Biochemist: What catches my eye on this target is a tryptophan lying on a helix, with a run of lysines on another helix nearby. The target is a DUF2513 domain-containing protein from Pseudomonadota, and the binder is a 73-residue minibinder.
Target sequence: MDNIDFFNRLTLTVFENLYSSFPTPVDVDVKKLAMDVIPQDAELDETWNSLQAAEDAIDFLAQEGFLTHKGTYLEGGTYMQARLTLKGLAILGSPASLDEKRTLIDGIRSALSGGAKGVGSELVKQLTQKAFAAAVAAGPALIAQLTK
Starting binder sequence: SPDNARIVINVYRKGDRLLVEALVIDLDNPDKTPPRRSPLIGLEPVSDDIYRGRAPDVDVIYDEAKDTITLVN

Structure prediction before any mutation:
């Protein structure tokens, strides 16, 4: 599994988890979520690297303003009291396409219904790219709308 | 320093196998020094509750019923 495909699958899994618990902050065991994404036949070295990349991925999502958390326990891997930001919530609640009533999060949930491993790579890529494109293009404008 | 460190053992399930990593946390500077991660060690079932694997210097025995790890030189 390439690094972008892994990141995309983990990202969608984290988004669904936090959306389901919103507005209540929850502890996120990102290494446990990563084990649900990592292929069953992955070698030990690949698995080792993917567990590290999972921590880097949630750090990136927090840095880019999709979620907040209160840090990790000393053993690592669990992010305390994680919750979507207003930006993250608004992006996931937006329509998936112009003519569709379904939201981006509805598409994510539908895609993940059979497990994060079983989703086709192109669908995972499209869903993740929609979330990130919305965040990049509409960040300042989205914030301006919410503060009016 | 090595004298002021905490070792945490994380166990992950992968099908009917288990994977183990050790984290070595430097208690002198825990916020600035990331934990050192061991390579993952695969544990195979050897009986109903007992798993065994090999690290470079030791064998690892995990008793799932007692949730204990024994290192054998």

Structural biologist: That is Trp48. Around it sit the target's Lys31, Lys32, Met35, Leu44, Thr47 and Leu51 on helices, with Pro39, Gln40, Leu74 and Glu75 on loops. Nothing here is a measurement: the complexes are modelled, and each verdict on binding comes from how the modelled interface rates.

Biochemist: The starting design is the current lead, then. Take L19M/L23Y/P39L: two strand 2 positions and one in the loop before Leu40. Is it harmful or helpful?

Structural biologist: Harmful, apparently, and by a wide predicted margin. In the lead, the binder's Leu19 packs against the target's Leu44, Leu23 rests on Glu75, and Pro39 only grazes Trp48. The model finds no dependable placement for the mutant, so its new contacts are unknown. Tyrosine's extra bulk at 23 may be part of the trouble, but three swaps share the blame. The lead stays.

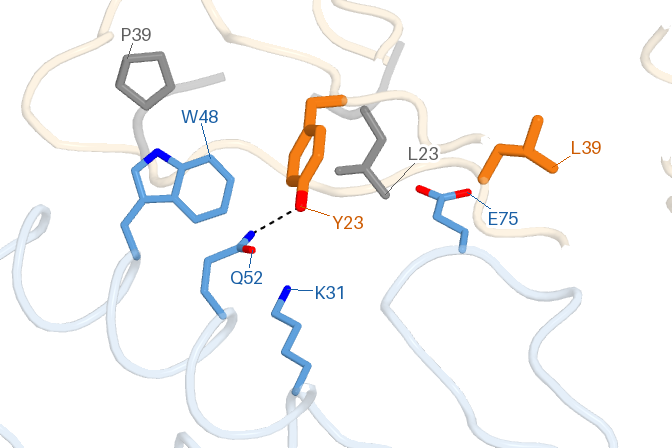
Close-up of L23Y and P39L, with the old side chains gray, the new ones orange and the target's Lys31, Trp48, Gln52 and Glu75 blue. Dashes in these pictures mark polar contacts in a single prediction; a bond that most other predictions lack is treated as absent in the text.

Biochemist: Now V8A/L23S/R37M, touching strands 1 and 2 and the loop. Would you expect it to destabilise the binder–target complex?

Structural biologist: Yes, the complex is likely destabilised, plainly though not drastically. Val8 and Leu23 both lie against the target's Glu75, and Arg37 hydrogen-bonds to the backbone of Trp48 while packing on it, despite having Lys31's like charge close by. The mutant's pose is too uncertain to read. Presumably alanine and serine are too small to cover what valine and leucine covered. The lead is unchanged.

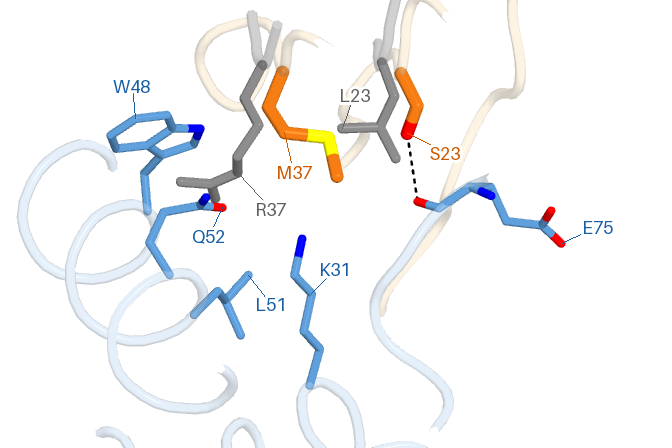
Close-up of R37M and L23S beside the target's Lys31, Trp48, Leu51, Gln52 and Glu75.

Biochemist: Which direction does binding move with R13K/R37E/L40I? That is one strand 1 position and two in the loop.

Structural biologist: Downward, and steeply, in the predictions. Arg13 merely brushes the target's Met35, while Leu40 packs among Thr47, Trp48 and Leu51. R37E puts a negative charge near Lys31, which ought to attract, yet the modelled complex loses its definition. Perhaps Arg37's bond to the Trp48 backbone matters more than the charge. The mutant is dropped.

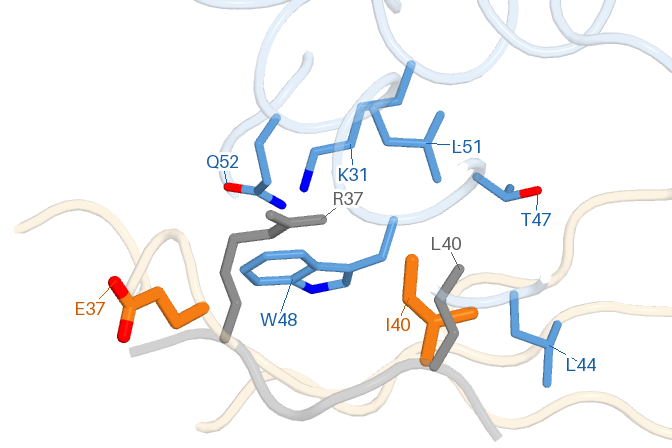
Close-up of L40I and R37E beside the target's Lys31, Leu44, Thr47, Trp48, Leu51 and Gln52.

Biochemist: True or false: the G15M/L23Y/I25E mutant would outperform the current lead in binding the target? Gly15 is in the turn between strands 1 and 2; the others are on strand 2.

Structural biologist: False, it is predicted to underperform badly. Gly15 sits lightly near the target's Gln40, Leu23 covers Glu75, and Ile25 packs on Leu74. With the swaps, no trustworthy pose emerges. A likely contributor is I25E, which trades a greasy side chain against Leu74 for a charged one. The starting design still leads.

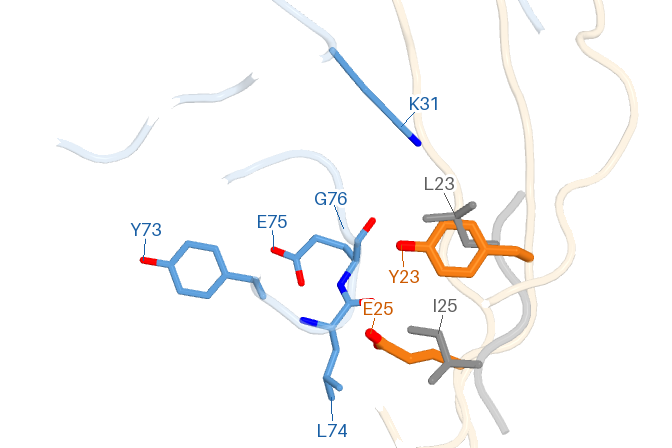
Close-up of L23Y and I25E, laid onto the earlier design's pose, beside the target's Lys31, Tyr73, Leu74, Glu75 and Gly76.

Biochemist: K14N/T33V next, strand 1 and a loop. Is it harmful or helpful?

Structural biologist: Helpful, apparently, with a large predicted gain. Lys14's side chain hydrogen-bonds to the backbone of the target's Gln40 and Ala42. Asn14 bonds instead to the backbone of Met35 and Ile38, and packs on Met35 and Gln40. Elsewhere, Arg17 gains a bond to Ala42's backbone and Leu19 now packs on Met35. Asparagine, short and polar, seems to suit this spot, though T33V came along and Thr33 has no steady contact before or after. Both swaps carry forward in the new lead.

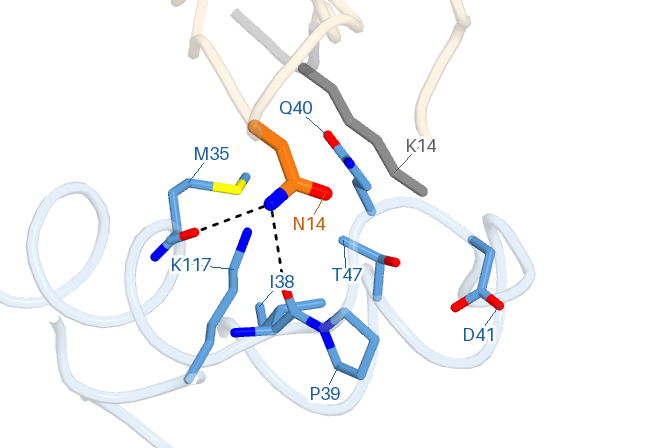
Close-up of K14N beside the target's Met35, Ile38, Pro39, Gln40, Asp41, Thr47 and Lys117.

Biochemist: From that lead, R13D/R37V/L40V. Would you expect it to destabilise the complex?

Structural biologist: Yes, the complex is likely destabilised, and severely. Arg13 still touches Met35 only lightly; Arg37 holds the Trp48 backbone; Leu40 fills the space by Thr47, Trp48 and Leu51. The mutant's arrangement can't be read with confidence. One plausible factor is that valine at 37 has no side-chain group able to hydrogen-bond. The lead keeps its place.

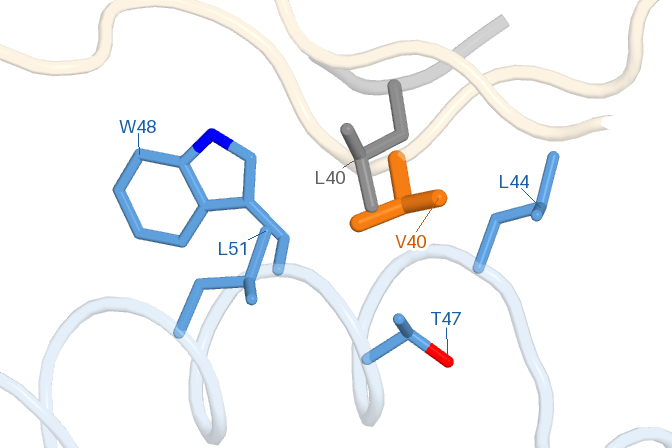
Close-up of L40V, laid onto the earlier design's pose, beside the target's Leu44, Thr47, Trp48 and Leu51.

Biochemist: Which direction does binding move with R6F/N14K/R17E? Positions 6 and 14 are on strand 1, 17 on strand 2.

Structural biologist: Downward, by a clear predicted step. This time the pose is readable. Lys14 still packs on the target's Met35 and Gln40, but bonds to Ala42's backbone rather than to Met35 and Ile38. Arg17 had bonded to Thr47 and to the backbone of Pro39, Gln40 and Ala42; Glu17 keeps no steady contact. Residue 6 touches nothing lasting either way. Losing Arg17's bonds is the likeliest cost, but the swaps aren't separated. No change of lead.

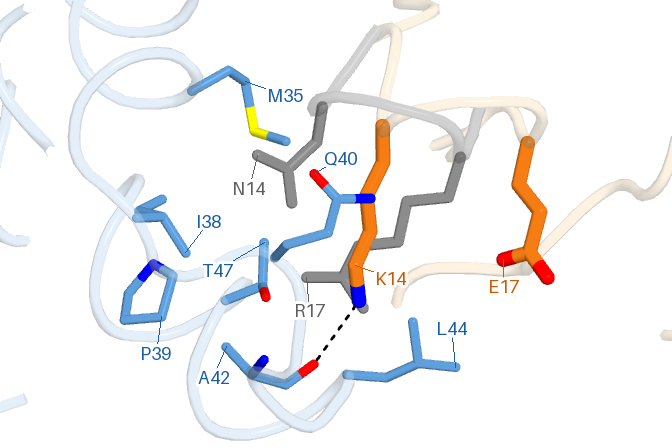
Close-up of N14K and R17E beside the target's Met35, Ile38, Pro39, Gln40, Ala42, Leu44 and Thr47.

Biochemist: True or false: the D16L/R17M/L19R mutant would outperform the current lead? It covers the turn and the start of strand 2.

Structural biologist: False, it is expected to fall far short. Asp16 contributes a hydrogen bond from its own backbone to the target's Gln40, Arg17 makes the bonds just described, and Leu19 packs on Met35. The model can't place the mutant securely. Methionine can't replace arginine's charged, hydrogen-bonding end, which probably hurts. The lead stands.

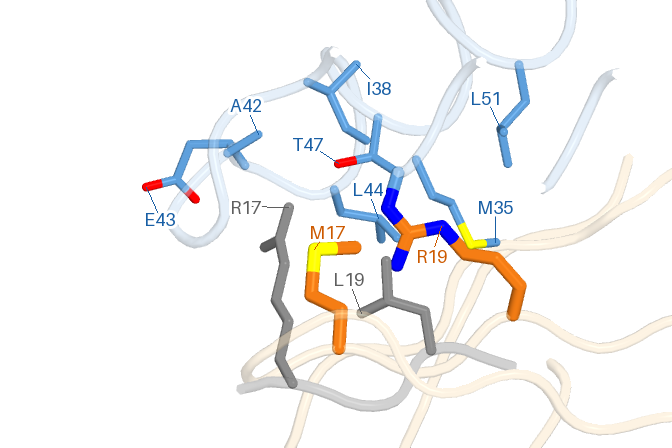
Close-up of L19R and R17M beside the target's Met35, Ile38, Ala42, Glu43, Leu44, Thr47 and Leu51.

Biochemist: Y12F/N14V/R37L, two on strand 1 and one in the loop. Harmful or helpful?

Structural biologist: Harmful, apparently, with a large predicted loss. In the lead, Tyr12 packs on the target's Lys31, Lys32 and Met35, Asn14 bonds to the backbone of Met35 and Ile38, and Arg37 to that of Trp48. The mutant has no reliable modelled pose. Valine and leucine can't make those side-chain hydrogen bonds, a reasonable suspect, while Y12F's own effect stays hidden. The lead holds.

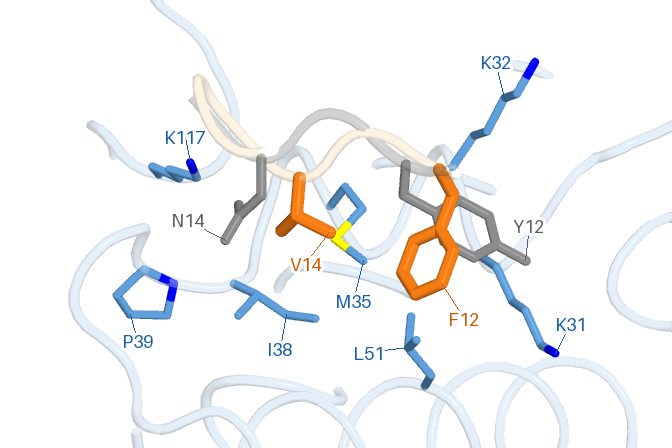
Close-up of N14V and Y12F, laid onto the earlier design's pose, beside the target's Lys31, Lys32, Met35, Ile38, Pro39, Leu51 and Lys117.

Biochemist: L19M/P39S/L40F leaves Arg37 alone. Would you expect it to destabilise the complex?

Structural biologist: Yes, the complex is likely destabilised, by a wide margin. Leu19 sits on the target's Met35, Pro39 skims Trp48, and Leu40 packs against Thr47, Trp48 and Leu51. After the swaps the prediction is too unsure to show what replaces them. Phenylalanine may be too bulky for Leu40's place, but that can't be isolated here. The mutant is set aside.

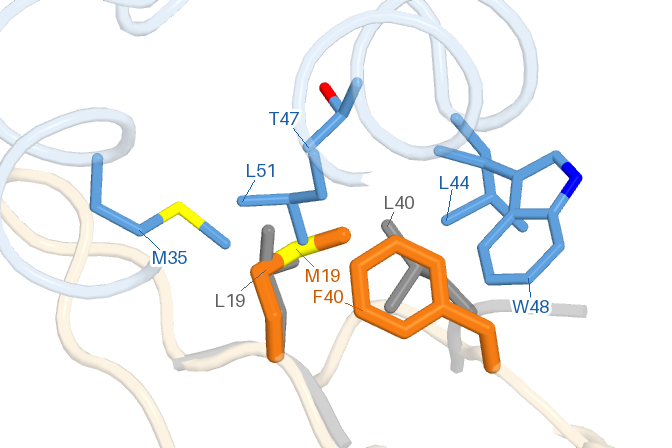
Close-up of L40F and L19M beside the target's Met35, Leu44, Thr47, Trp48 and Leu51.

Biochemist: P30A/R36E/R52V: two loop positions and one on strand 3. Which direction does binding move?

Structural biologist: Upward, by a plain predicted margin. Yet the swapped residues hardly meet the target: residue 30 grazes Leu74 before and after, and 36 and 52 have no steady contact either way. The one visible gain is the binder's Pro35 packing on the target's Glu75. The contacts don't really explain the improvement, nor say which swap matters. All three join K14N/T33V in the new lead.

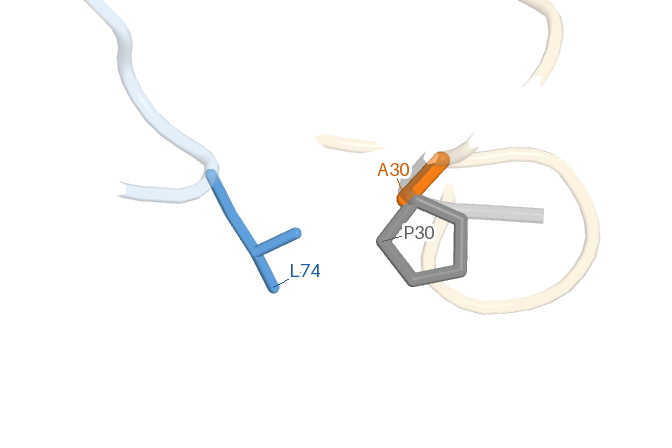
Close-up of P30A beside the target's Leu74.

Biochemist: From there, D16N/E21D/L23M, in the turn and on strand 2. True or false: it would outperform the current lead?

Structural biologist: False, it is predicted to underperform heavily. Asn16 keeps the backbone bond to the target's Gln40, and Met23 still covers Glu75. But Glu21's salt bridge with Lys31 is gone: aspartate has the same charge on a shorter side chain, probably too short. Elsewhere, Tyr12 trades Lys32 for Leu51, Arg37 swaps its Trp48 backbone bond for one to Gln52, and Pro35 leaves Glu75. The lead is retained.

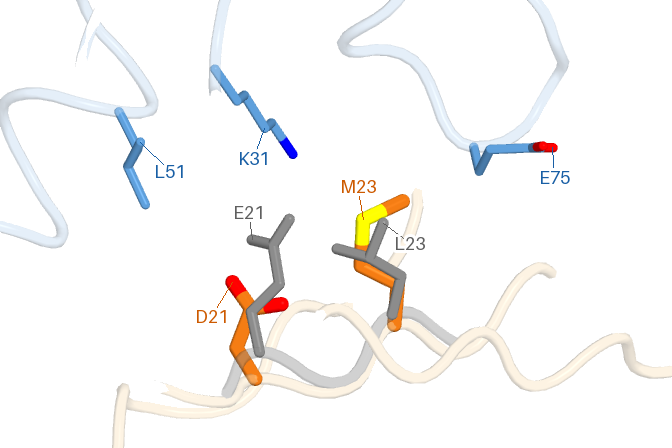
Close-up of L23M and E21D beside the target's Lys31, Leu51 and Glu75.

Biochemist: D16N again, now as D16N/L27R, with Leu27 in a loop. Harmful or helpful?

Structural biologist: Harmful, apparently, a plain predicted loss. Asn16 holds the backbone bond to the target's Gln40 and even packs on it. Leu27's faint touch on Leu74 disappears with arginine, and Ile25 and Pro35 both come away from Glu75. Charged arginine probably suits Leu74 less than leucine does, though the contacts lost elsewhere may count for more. The lead remains.

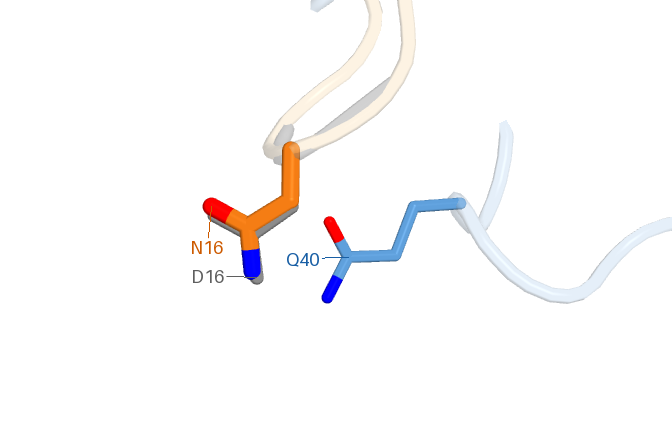
Close-up of D16N beside the target's Gln40.

Biochemist: R13Q/R37N/L40H, on strand 1 and in the loop. Does it destabilise the complex?

Structural biologist: Yes, the complex is likely destabilised, and strongly. Arg37's bond to the Trp48 backbone and Leu40's packing on the target's Thr47, Trp48 and Leu51 are both put at risk, while Arg13 has only its light touch on Met35 to lose. No convincing pose comes back. Histidine is more polar than leucine, a poor match, I'd infer, for that greasy contact. The lead is kept.

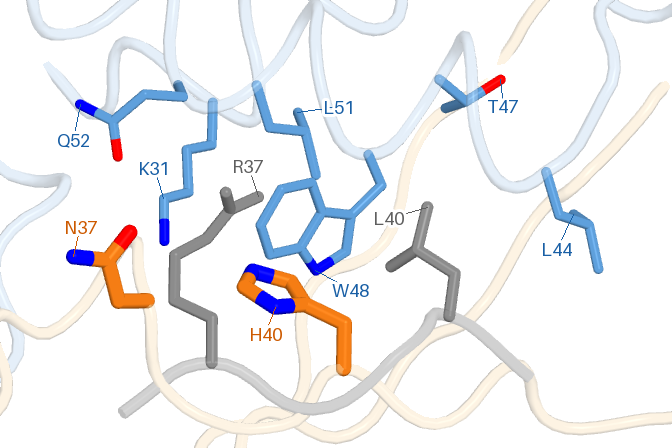
Close-up of L40H and R37N, laid onto the earlier design's pose, beside the target's Lys31, Leu44, Thr47, Trp48, Leu51 and Gln52.

Biochemist: Just two swaps, N14F/E21R, on strands 1 and 2. Which direction does binding move?

Structural biologist: Downward, a long way, by prediction. Asn14 gives up its bonds to the backbone of the target's Met35 and Ile38, or at least phenylalanine's side chain can't make them. Glu21 had paired with Lys31; arginine there sets positive against positive, which likely repels. The modelled pose is unreliable, so the two effects can't be weighed. The lead survives.

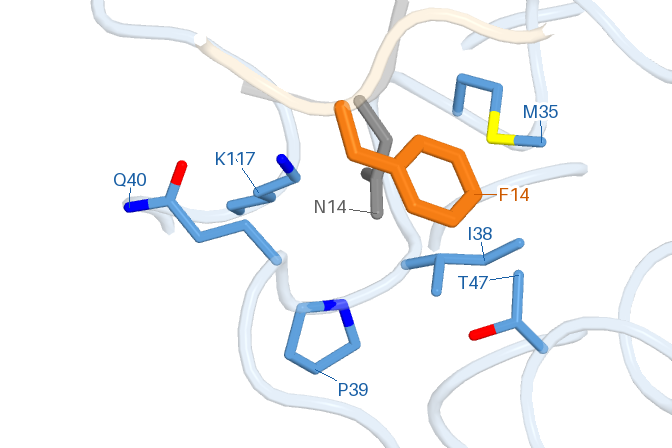
Close-up of N14F, laid onto the earlier design's pose, beside the target's Met35, Ile38, Pro39, Gln40, Thr47 and Lys117.

Biochemist: True or false: Y12D/R37F/L40M, on strand 1 and in the loop, would outperform the current lead?

Structural biologist: False, it is predicted to trail far behind. Tyr12 packs on the target's Lys31, Lys32 and Met35, and Arg37 and Leu40 both engage Trp48. An acid near two lysines sounds attractive, but aspartate is small and has no ring, so it probably can't replace tyrosine's packing. The mutant's placement is too doubtful to confirm that. The lead is untouched.

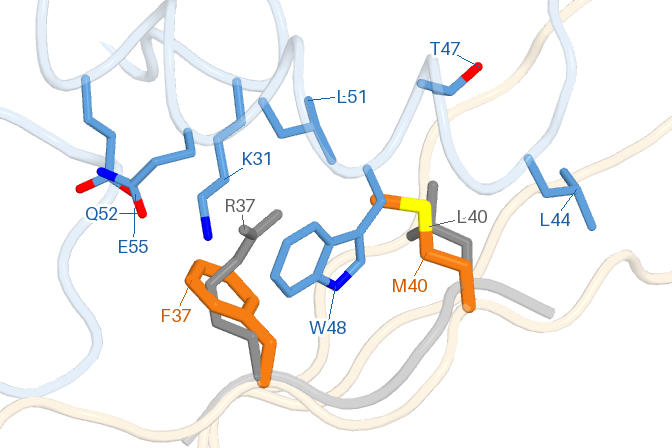
Close-up of L40M and R37F, laid onto the earlier design's pose, beside the target's Lys31, Leu44, Thr47, Trp48, Leu51, Gln52 and Glu55.

Biochemist: And V8I/L19Q/R37K, which keeps a positive charge at 37. Harmful or helpful?

Structural biologist: Harmful, apparently, with another large predicted drop. Val8 covers the target's Glu75, Leu19 packs on Met35, and Arg37 bonds to Trp48's backbone. None of these can be traced in the mutant, whose pose is unsettled. Glutamine's polar side chain is likely a poor partner for Met35, and lysine's charge at 37 doesn't rescue the set. The lead is not replaced.

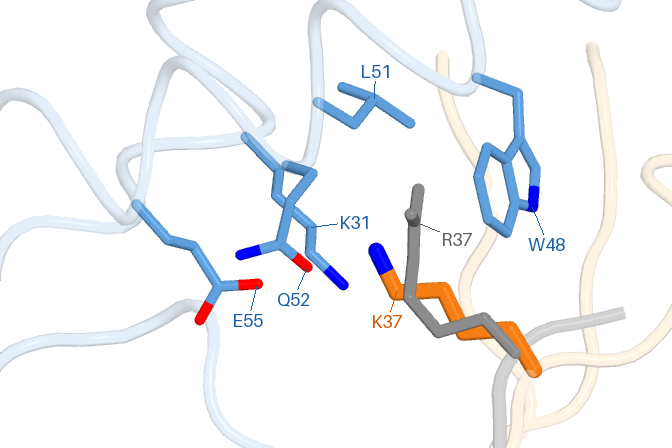
Close-up of R37K, laid onto the earlier design's pose, beside the target's Lys31, Trp48, Leu51, Gln52 and Glu55.

Biochemist: That was the last mutant. Which design finishes on top?

Structural biologist: The starting design plus K14N/T33V/P30A/R36E/R52V. Its predicted binding is far better than the start's, with a confident modelled interface, though whether it really binds is unknown.
Final binder sequence: SPDNARIVINVYRNGDRLLVEALVIDLDNADKVPPERSPLIGLEPVSDDIYVGRAPDVDVIYDEAKDTITLVN

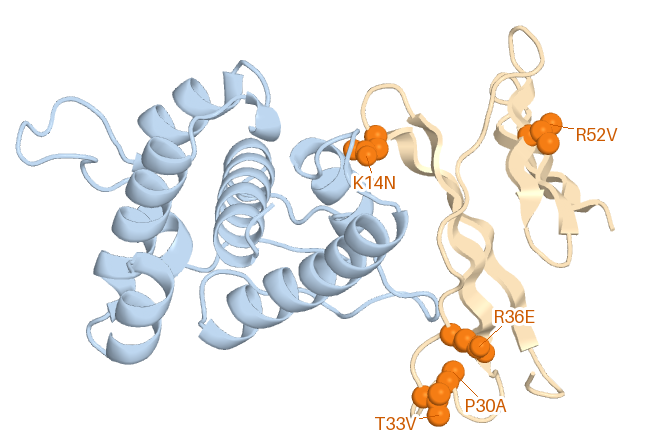
The whole final complex, target pale blue and binder pale orange, with the side chains that differ from the start shown as orange spheres.

Biochemist: So what does this target want from a binder?

Structural biologist: Around Trp48, the predictions favor arginine at 37, bonding to the tryptophan's backbone, and leucine at 40, packing on Thr47, Trp48 and Leu51. Every replacement tried at either position lost, lysine at 37 included, though always in company. Ser38 adds a backbone bond to Trp48 and was never swapped.

Biochemist: And beside the lysines?

Structural biologist: An aromatic Tyr12 against Lys31, Lys32 and Met35, and a Glu21 long enough to pair with Lys31. Avoid a positive charge at 21. Next door, the predictions favor a small polar Asn14, an Arg17 that can hydrogen-bond around Gln40, Ala42 and Thr47, and a greasy Leu19 on Met35. Asp16's backbone bond to Gln40 survives D16N, yet both sets containing that swap lose, so aspartate is the safer choice.

Biochemist: Leaving the edge at Leu74 and Glu75.

Structural biologist: There, Val8, Leu23, Ile25 and Pro35 give greasy cover, and the predictions speak against a charge at 25. The gains at 30, 33, 36 and 52 came in groups with little direct contact, so they are worth keeping but not worth turning into rules. The same caution covers most of the losses: swaps arrived together, so these are preferences for whole sets, not proof about single residues.